Scientist: How can a nanobody grip a largely helical site where aromatic and aliphatic side chains lie among charges and exposed backbone? It has to cover the greasy parts without leaving buried polar groups unpaired.

The target is a dehydrogenase from Halieaceae, possibly one domain of it: MNDTQYLQYCRNLWQQFSDTLNKRCASLDDEHPLRLLATEFARLADDQEDLYRDGPDLIMRLFSHHPEFAPTLPRTLLWFLGGDCLHVLTEEEIAVFQQLDDERQAFATKGETFDYGSAAAARLPFAQVPQQKSGQNY

The starting nanobody is: EVQLVESGGGLVQPGGSLTLSCAASGFTIFSYDMAWYRQAPGKKRELVAYIFHHWITDYMKSVKGRFTISRDNAKNSVYLQMNSLRAEDTAVYYCAAAKDHYEMDYWGQGTLVTVSS

Modelled complex:
């Protein structure tokens, strides 16, 4: 997985989480705080620079008010976004992500394919939940 | 005390190459984005190259393909390889670190790069 593919992979994880969150909120009132927050997640899916700047804040707001969503957010997104999101990760998880990034760089330098998603799932304490089984967005 | 110390600046001819180094102390860079900025006299400081904590890179258009940013977390250092240097690359180059993307927390003192015949 080269840098462009890694960015696409992480953006797909955000898109999938955003789509799932918005579907779960569809029956809530238009002004419900969780529904408004879900709309912000969807907006960031369309703009890569805003995702880096605003994504961590949205995740921290979600976890603060709705901690039941913390187990459903892919750990790879926490690593990808960085900043305050890294405080959610254990030292062991951080070491795994550093190793995965080293391997990704080594494979990209050789022009070889690295299946980052499968490698992350195999090495993290929790499986990476929102992998695309059919290659379709929800 | 947090410090970023740049080195490797100097005088070079057009078409030449330089490698800038930035050594960090007082913190570990592994969770920080690292960047090189430059400022020519009388101009605004501008982002030259950016490397995320997850190794993805971004470059200003005029240096893409000529400059390469890299990081070595084990040495707590970041580098800028500058190839095919041009007169317009003459500037003071600054190393910077950001915990939150694109929001620099720490700055180095800078190193001068002069590209002249």

Colleague: The structures and binding effects are all computed rather than measured, so they may be mistaken. Numbering runs sequentially along each chain, without an antibody scheme. Each candidate mutates the best binder so far, the template.

Scientist: What does p.His101Leu do in CDR3?

Colleague: It is predicted to diminish binding. Binder His101 rests against target Tyr52 and hydrogen-bonds to the backbone of target Leu81. Leucine's side chain cannot make that bond, a plausible cost, though the candidate has no reliable pose to check.

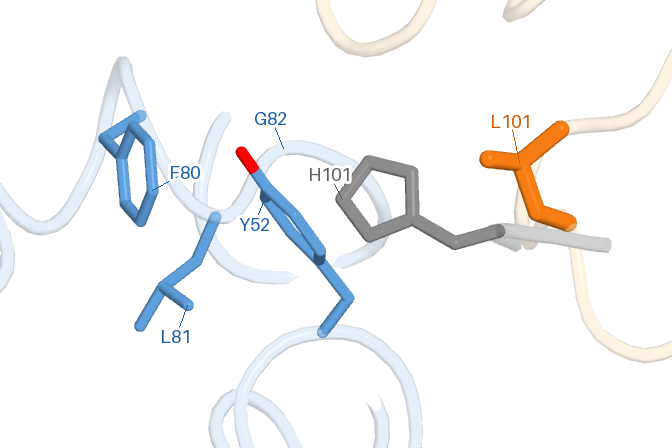
Mutation p.His101Leu is overlaid on the template's pose, with the old side chain gray, the new one orange, and target Tyr52, Phe80 and Leu81 blue. The close-ups each come from a single predicted structure, whose polar contacts are dashed; the discussion ignores those that don't recur across predictions.

Scientist: And p.Ile56Lys together with p.His101Leu?

Colleague: The pair is predicted to destabilize the complex. In CDR2, Ile56 meets target Asp3, Tyr6 and Leu7. Lysine brings charge to a partly greasy spot, but its placement is uncertain, and p.His101Leu is already unfavorable alone.

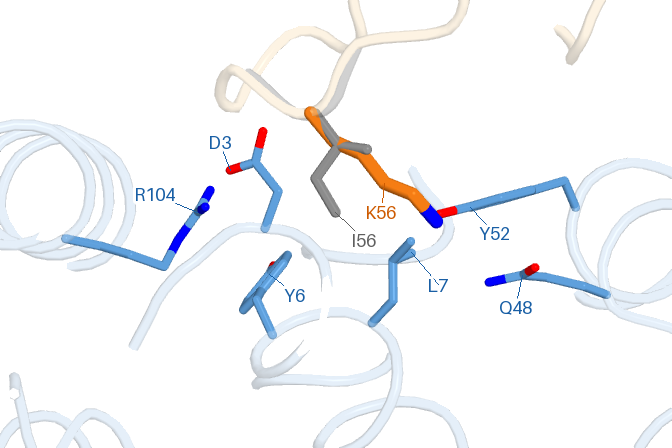
Mutation p.Ile56Lys is overlaid on the template's pose near target Asp3, Tyr6 and Leu7.

Scientist: What about p.His53Phe, p.Ile56Arg, p.His101Tyr and p.Tyr102Asp?

Colleague: This candidate is predicted to diminish binding. It removes the histidines that bond to the target backbone at Trp79 and Leu81, which may matter. No dependable arrangement emerges, and I cannot apportion the loss among four mutations.

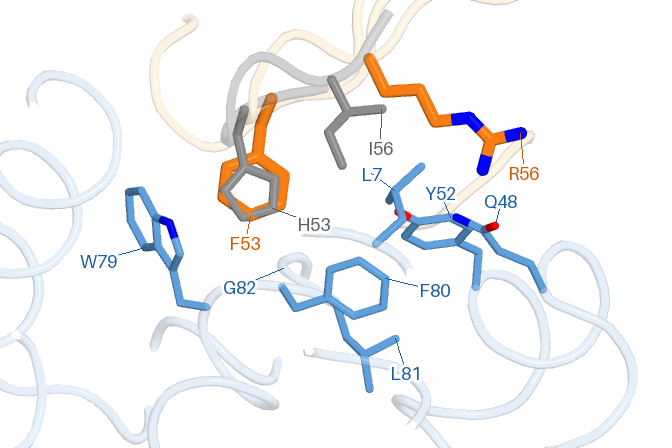
Mutations p.His53Phe and p.Ile56Arg appear with target Leu7, Tyr52 and Trp79.

Scientist: How does p.Ile56Phe fare alone?

Colleague: It is predicted to destabilize the complex. The ring may be too bulky where isoleucine meets the target helix bearing Tyr6 and Leu7, although its own contacts are unresolved.

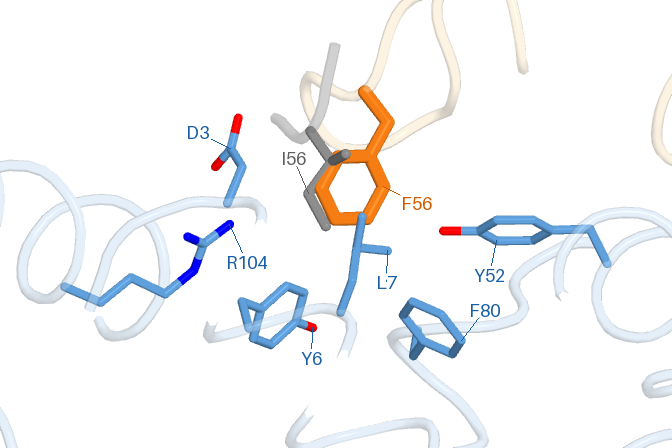
Mutation p.Ile56Phe is shown beside target Asp3, Tyr6 and Leu7.

Scientist: And p.Ile56Ala?

Colleague: That is predicted to boost binding greatly, and the candidate becomes the template. Alanine still touches target Asp3 and Leu7 but leaves Tyr6. The binder backbone gains hydrogen bonds from Trp55 to target Gln105 and from Thr57 to target Asp3, so a smaller side chain may let CDR2 settle better. Binder His101 replaces His54 in bonding to the target's Phe80 backbone, while binder Lys99 loses its bond to target His87.

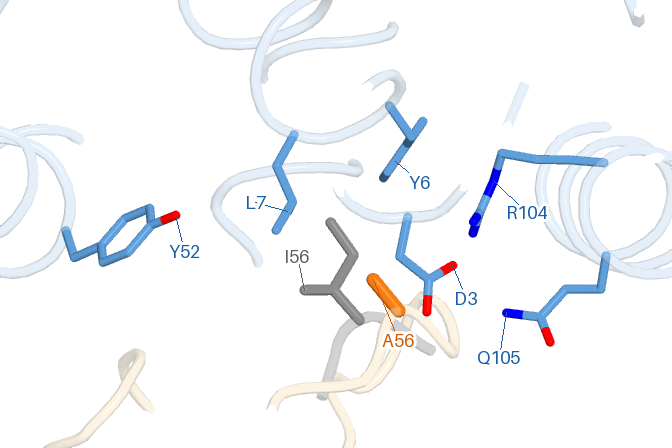
Mutation p.Ile56Ala appears with target Asp3, Tyr6, Leu7 and Gln105.

Scientist: What follows from p.His54Tyr with p.Thr57Ile?

Colleague: They are predicted to destabilize the complex severely. Tyrosine keeps histidine's contacts with target Tyr6, Trp79 and Phe80, and even adds a hydrogen bond to target Tyr52. Isoleucine keeps the backbone bond to target Asp3 but loses the one from threonine's hydroxyl. That loss might be costly, but the contacts do not clearly explain so large a drop.

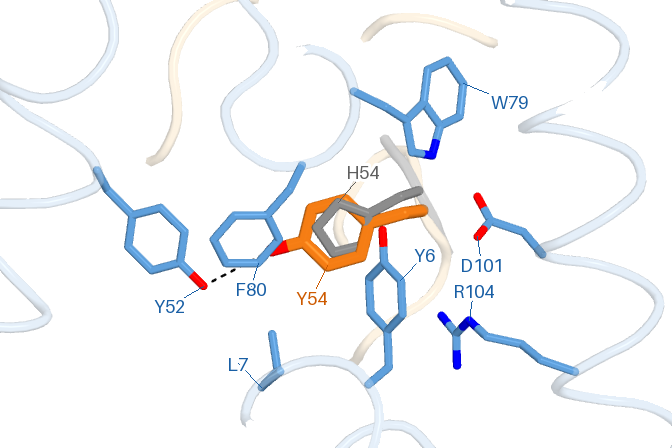
Mutation p.His54Tyr is shown among target Tyr6, Tyr52, Trp79 and Phe80.

Scientist: Suppose the pair is p.His54Phe and p.His101Tyr.

Colleague: That is predicted to diminish binding sharply. In the template, His101 bonds to the backbone of target Phe80 and Leu81, a geometry tyrosine probably cannot copy. Without a trustworthy pose or separate mutations, the cause stays open.

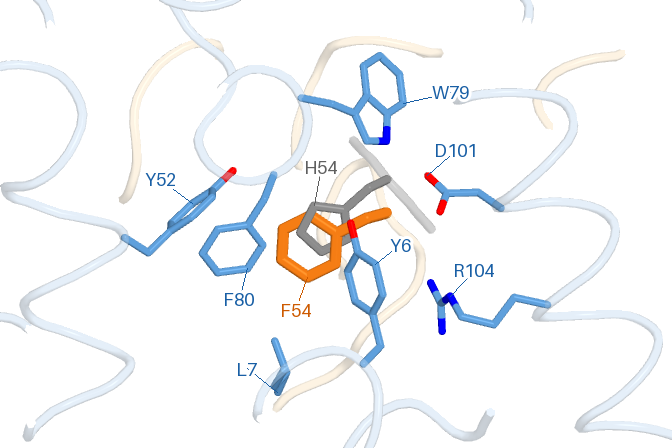
Mutation p.His54Phe appears with target Tyr6, Trp79 and Phe80.

Scientist: How about p.Phe30Asp, p.His53Phe, p.Trp55Tyr and p.Tyr102Val?

Colleague: Together they are predicted to destabilize the complex greatly. The template lays Phe30 against target Ile94 and Tyr102 against target Tyr52. Removing both rings, along with binder His53's hydrogen bond, could weaken several footholds at once, but the candidate cannot be placed with confidence.

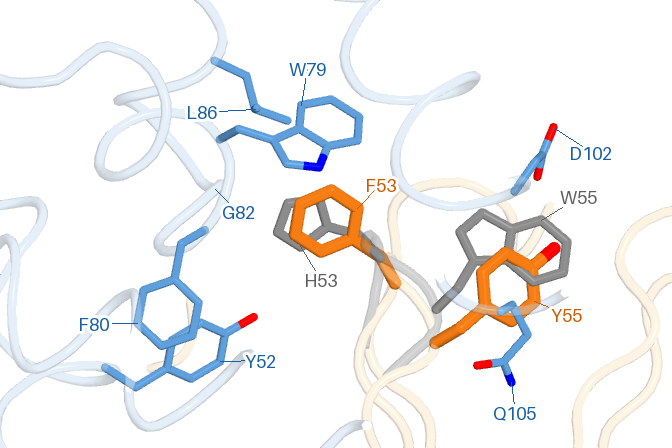
Mutations p.His53Phe and p.Trp55Tyr are shown with target Trp79, Leu86 and Gln105.

Scientist: What do p.Ser31Leu and p.Asp100Lys do?

Colleague: They are predicted to stabilize the complex, and both enter the template. In CDR1, serine only grazes target Leu86, whereas leucine nestles against it and target Trp79. In CDR3, aspartate hardly reaches target Gly83, whereas lysine lies along target Arg53 and bonds to its backbone. Binder Trp55 also gains contact with target Asp101. Better greasy coverage and longer polar reach may both contribute.

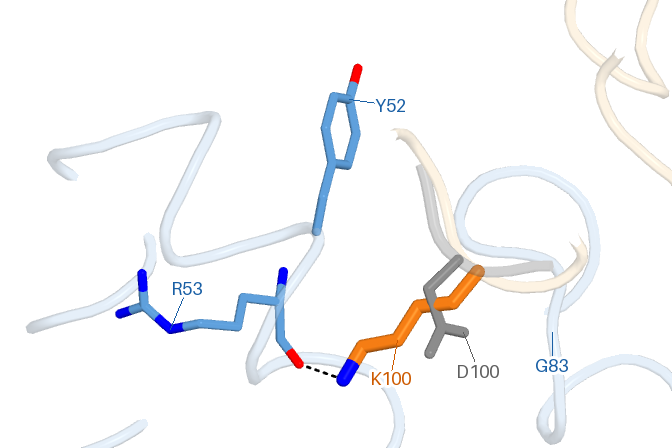
Mutation p.Asp100Lys appears with target Tyr52, Arg53 and Gly83.

Scientist: What happens with p.Ala56Ile on this template?

Colleague: Restoring isoleucine is predicted to diminish binding substantially. It regains target Tyr6, and binder His54 again bonds to the backbone of target Phe80, but binder Thr57 loses its backbone bond to target Asp3. I infer that, with these neighbors, the loop's seating matters more than the added contact.

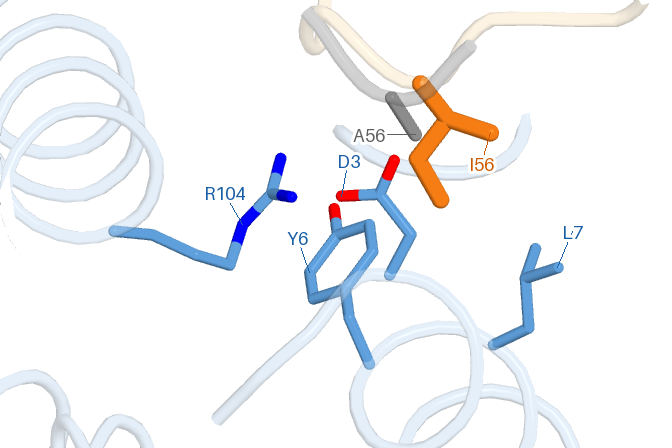
Mutation p.Ala56Ile is shown beside target Asp3, Tyr6, Leu7 and Arg104.

Scientist: And p.Leu31Tyr, p.Ala56Phe, p.Thr57Lys and p.Glu103Trp?

Colleague: This set is predicted to destabilize the complex strongly. The binder shifts, and its new residues at 56, 57 and 103 find no lasting partners. Its Tyr31 keeps target Leu86 but trades Trp79 for His87, and contacts with target Gln98, Asp101 and Arg104 are lost. The combined bulk may be more than the original pose can accommodate.

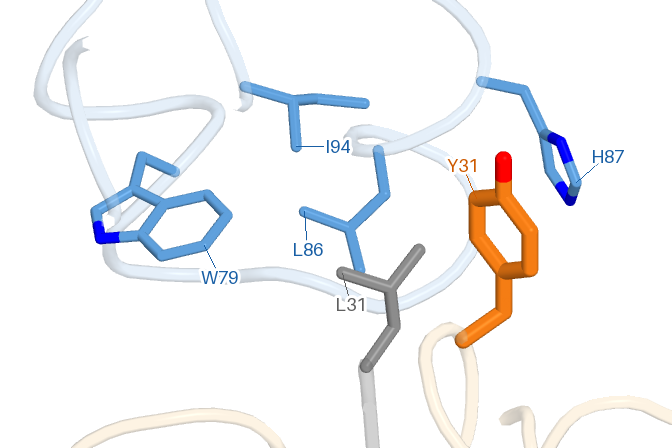
Mutation p.Leu31Tyr appears with target Trp79, Leu86, His87 and Ile94.

Scientist: What does p.His53Met do by itself?

Colleague: It is predicted to diminish binding steeply. Methionine touches target Trp79 and Leu86 but gives up histidine's hydrogen bond to the Trp79 backbone. Since this mutation stands alone, it suggests that greasy contact cannot replace that bond.

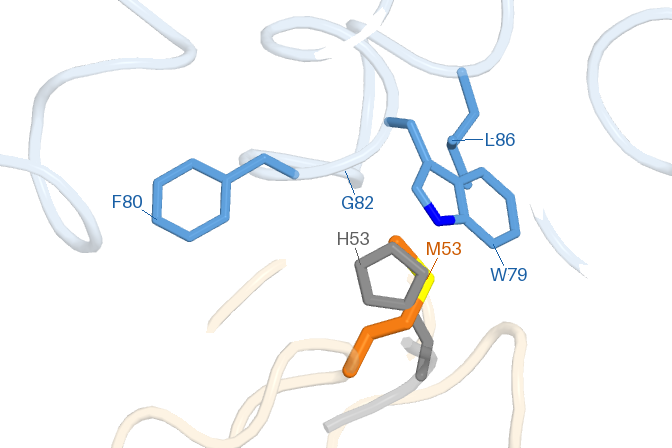
Mutation p.His53Met is shown with target Trp79, Phe80, Gly82 and Leu86.

Scientist: How do p.His54Val and p.His101Val compare with the template?

Colleague: They are predicted to destabilize the complex by a wide margin. Short, branched valines would probably cover less of the target's aromatic surface, and could not reproduce binder His101's hydrogen bonds. That is inference from the template, since the candidate's binding mode is unclear.

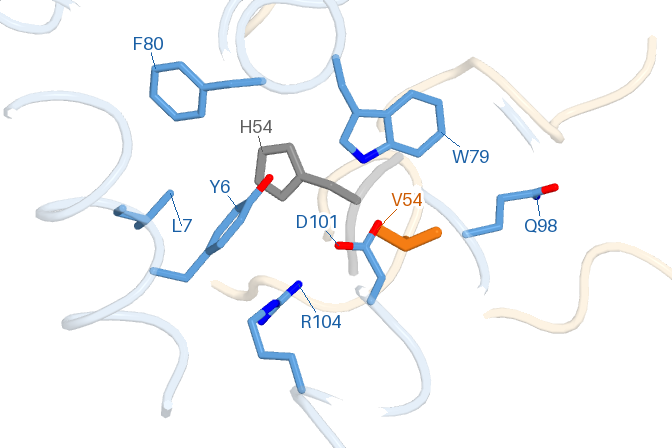
Mutation p.His54Val is overlaid on the template's pose near target Tyr6, Trp79 and Phe80.

Scientist: What about p.Phe30Tyr, p.His54Phe, p.Trp55Gly and p.Ala56Ile?

Colleague: The combination is predicted to boost binding and becomes the template. Binder Tyr30 keeps target Ile94, leaves Gln98 and hydrogen-bonds to Glu91. Binder Phe54 touches target Leu7 as well as Tyr6, Trp79 and Phe80, though its backbone bond to target Arg104 goes. Binder Ile56 reaches target Asp3, Tyr6, Leu7 and Arg104, and binder Lys100 gains target Pro56. Meanwhile, glycine surrenders most of tryptophan's contact, and binder Thr57 loses its backbone bond to target Asp3.

Isoleucine alone is strongly unfavorable on the same template, so either the other mutations outweigh it or they help it fit, perhaps through glycine's flexibility. None can take sole credit.

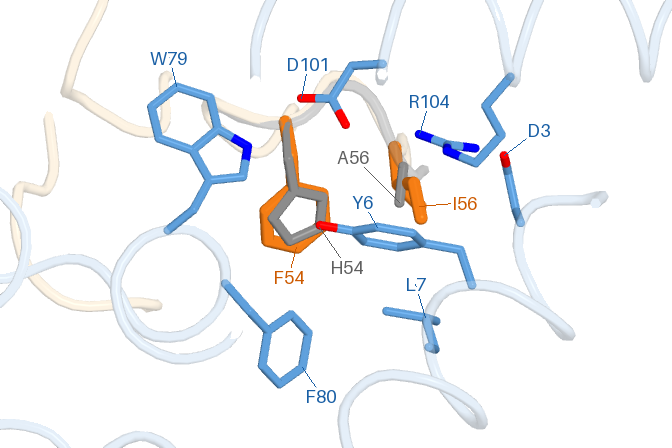
Mutations p.His54Phe and p.Ala56Ile appear with target Tyr6, Leu7, Trp79, Phe80 and Arg104.

Scientist: And p.His53Tyr with p.Phe54Met?

Colleague: These are predicted to diminish binding, so the template stays. Tyrosine bonds to the backbone of target Trp79 and Gly82, but methionine leaves target Tyr6 and Leu7 while picking up Asp101 and Gln105. Binder Tyr30 loses target Glu91 and Ile94, and binder Lys99 loses its backbone bond to target Gly83. The gains apparently fail to repay those losses.

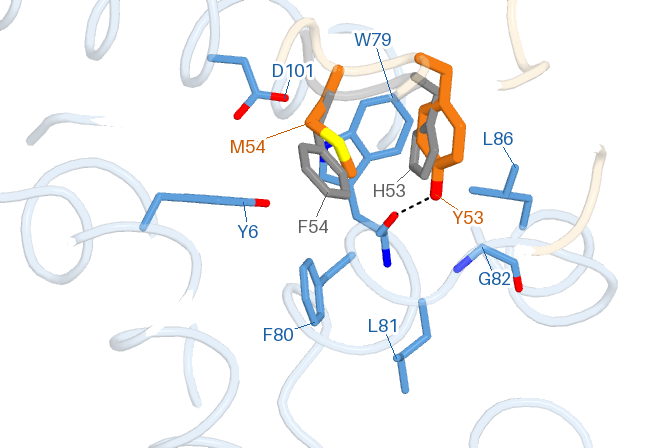
Mutations p.Phe54Met and p.His53Tyr are shown with target Tyr6, Trp79, Phe80 and Gly82.

Scientist: Which candidate ranks highest overall?

Colleague: The one carrying p.Phe30Tyr, p.Ser31Leu, p.His54Phe, p.Trp55Gly and p.Asp100Lys relative to the start. Together these are predicted to stabilize the complex greatly, with a confidently modelled interface.

Its sequence is: EVQLVESGGGLVQPGGSLTLSCAASGFTIYLYDMAWYRQAPGKKRELVAYIFHFGITDYMKSVKGRFTISRDNAKNSVYLQMNSLRAEDTAVYYCAAAKKHYEMDYWGQGTLVTVSS

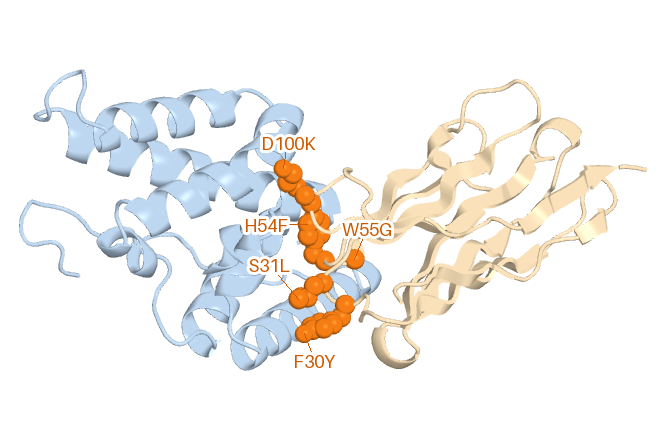
The whole final complex shows the target in pale blue and the binder in pale orange, with side chains that differ from the start as orange spheres.

Scientist: So what does this target want from a binder?

Colleague: The predictions favor histidines at binder positions 53 and 101, bonding to the target backbone from Trp79 to Leu81. Around them, they favor greasy coverage: binder Leu31 against target Leu86 and Ile94, binder Phe54 against target Tyr6, Leu7, Trp79 and Phe80, and binder Phe52 and Tyr102 against target Tyr52. Polar partners complete the modelled interface, with binder Tyr30 bonding to target Glu91, binder Lys99 to target Gly83 and His87, and binder Lys100 forming a salt bridge with target Asp57.

At binder position 56, the predictions favor alanine when His54 and Trp55 precede it, while isoleucine features in the best combination alongside Phe54 and Gly55. They argue against replacing either backbone-binding histidine, against aromatic or long charged side chains at 56, and against assuming that an extra contact means tighter predicted binding.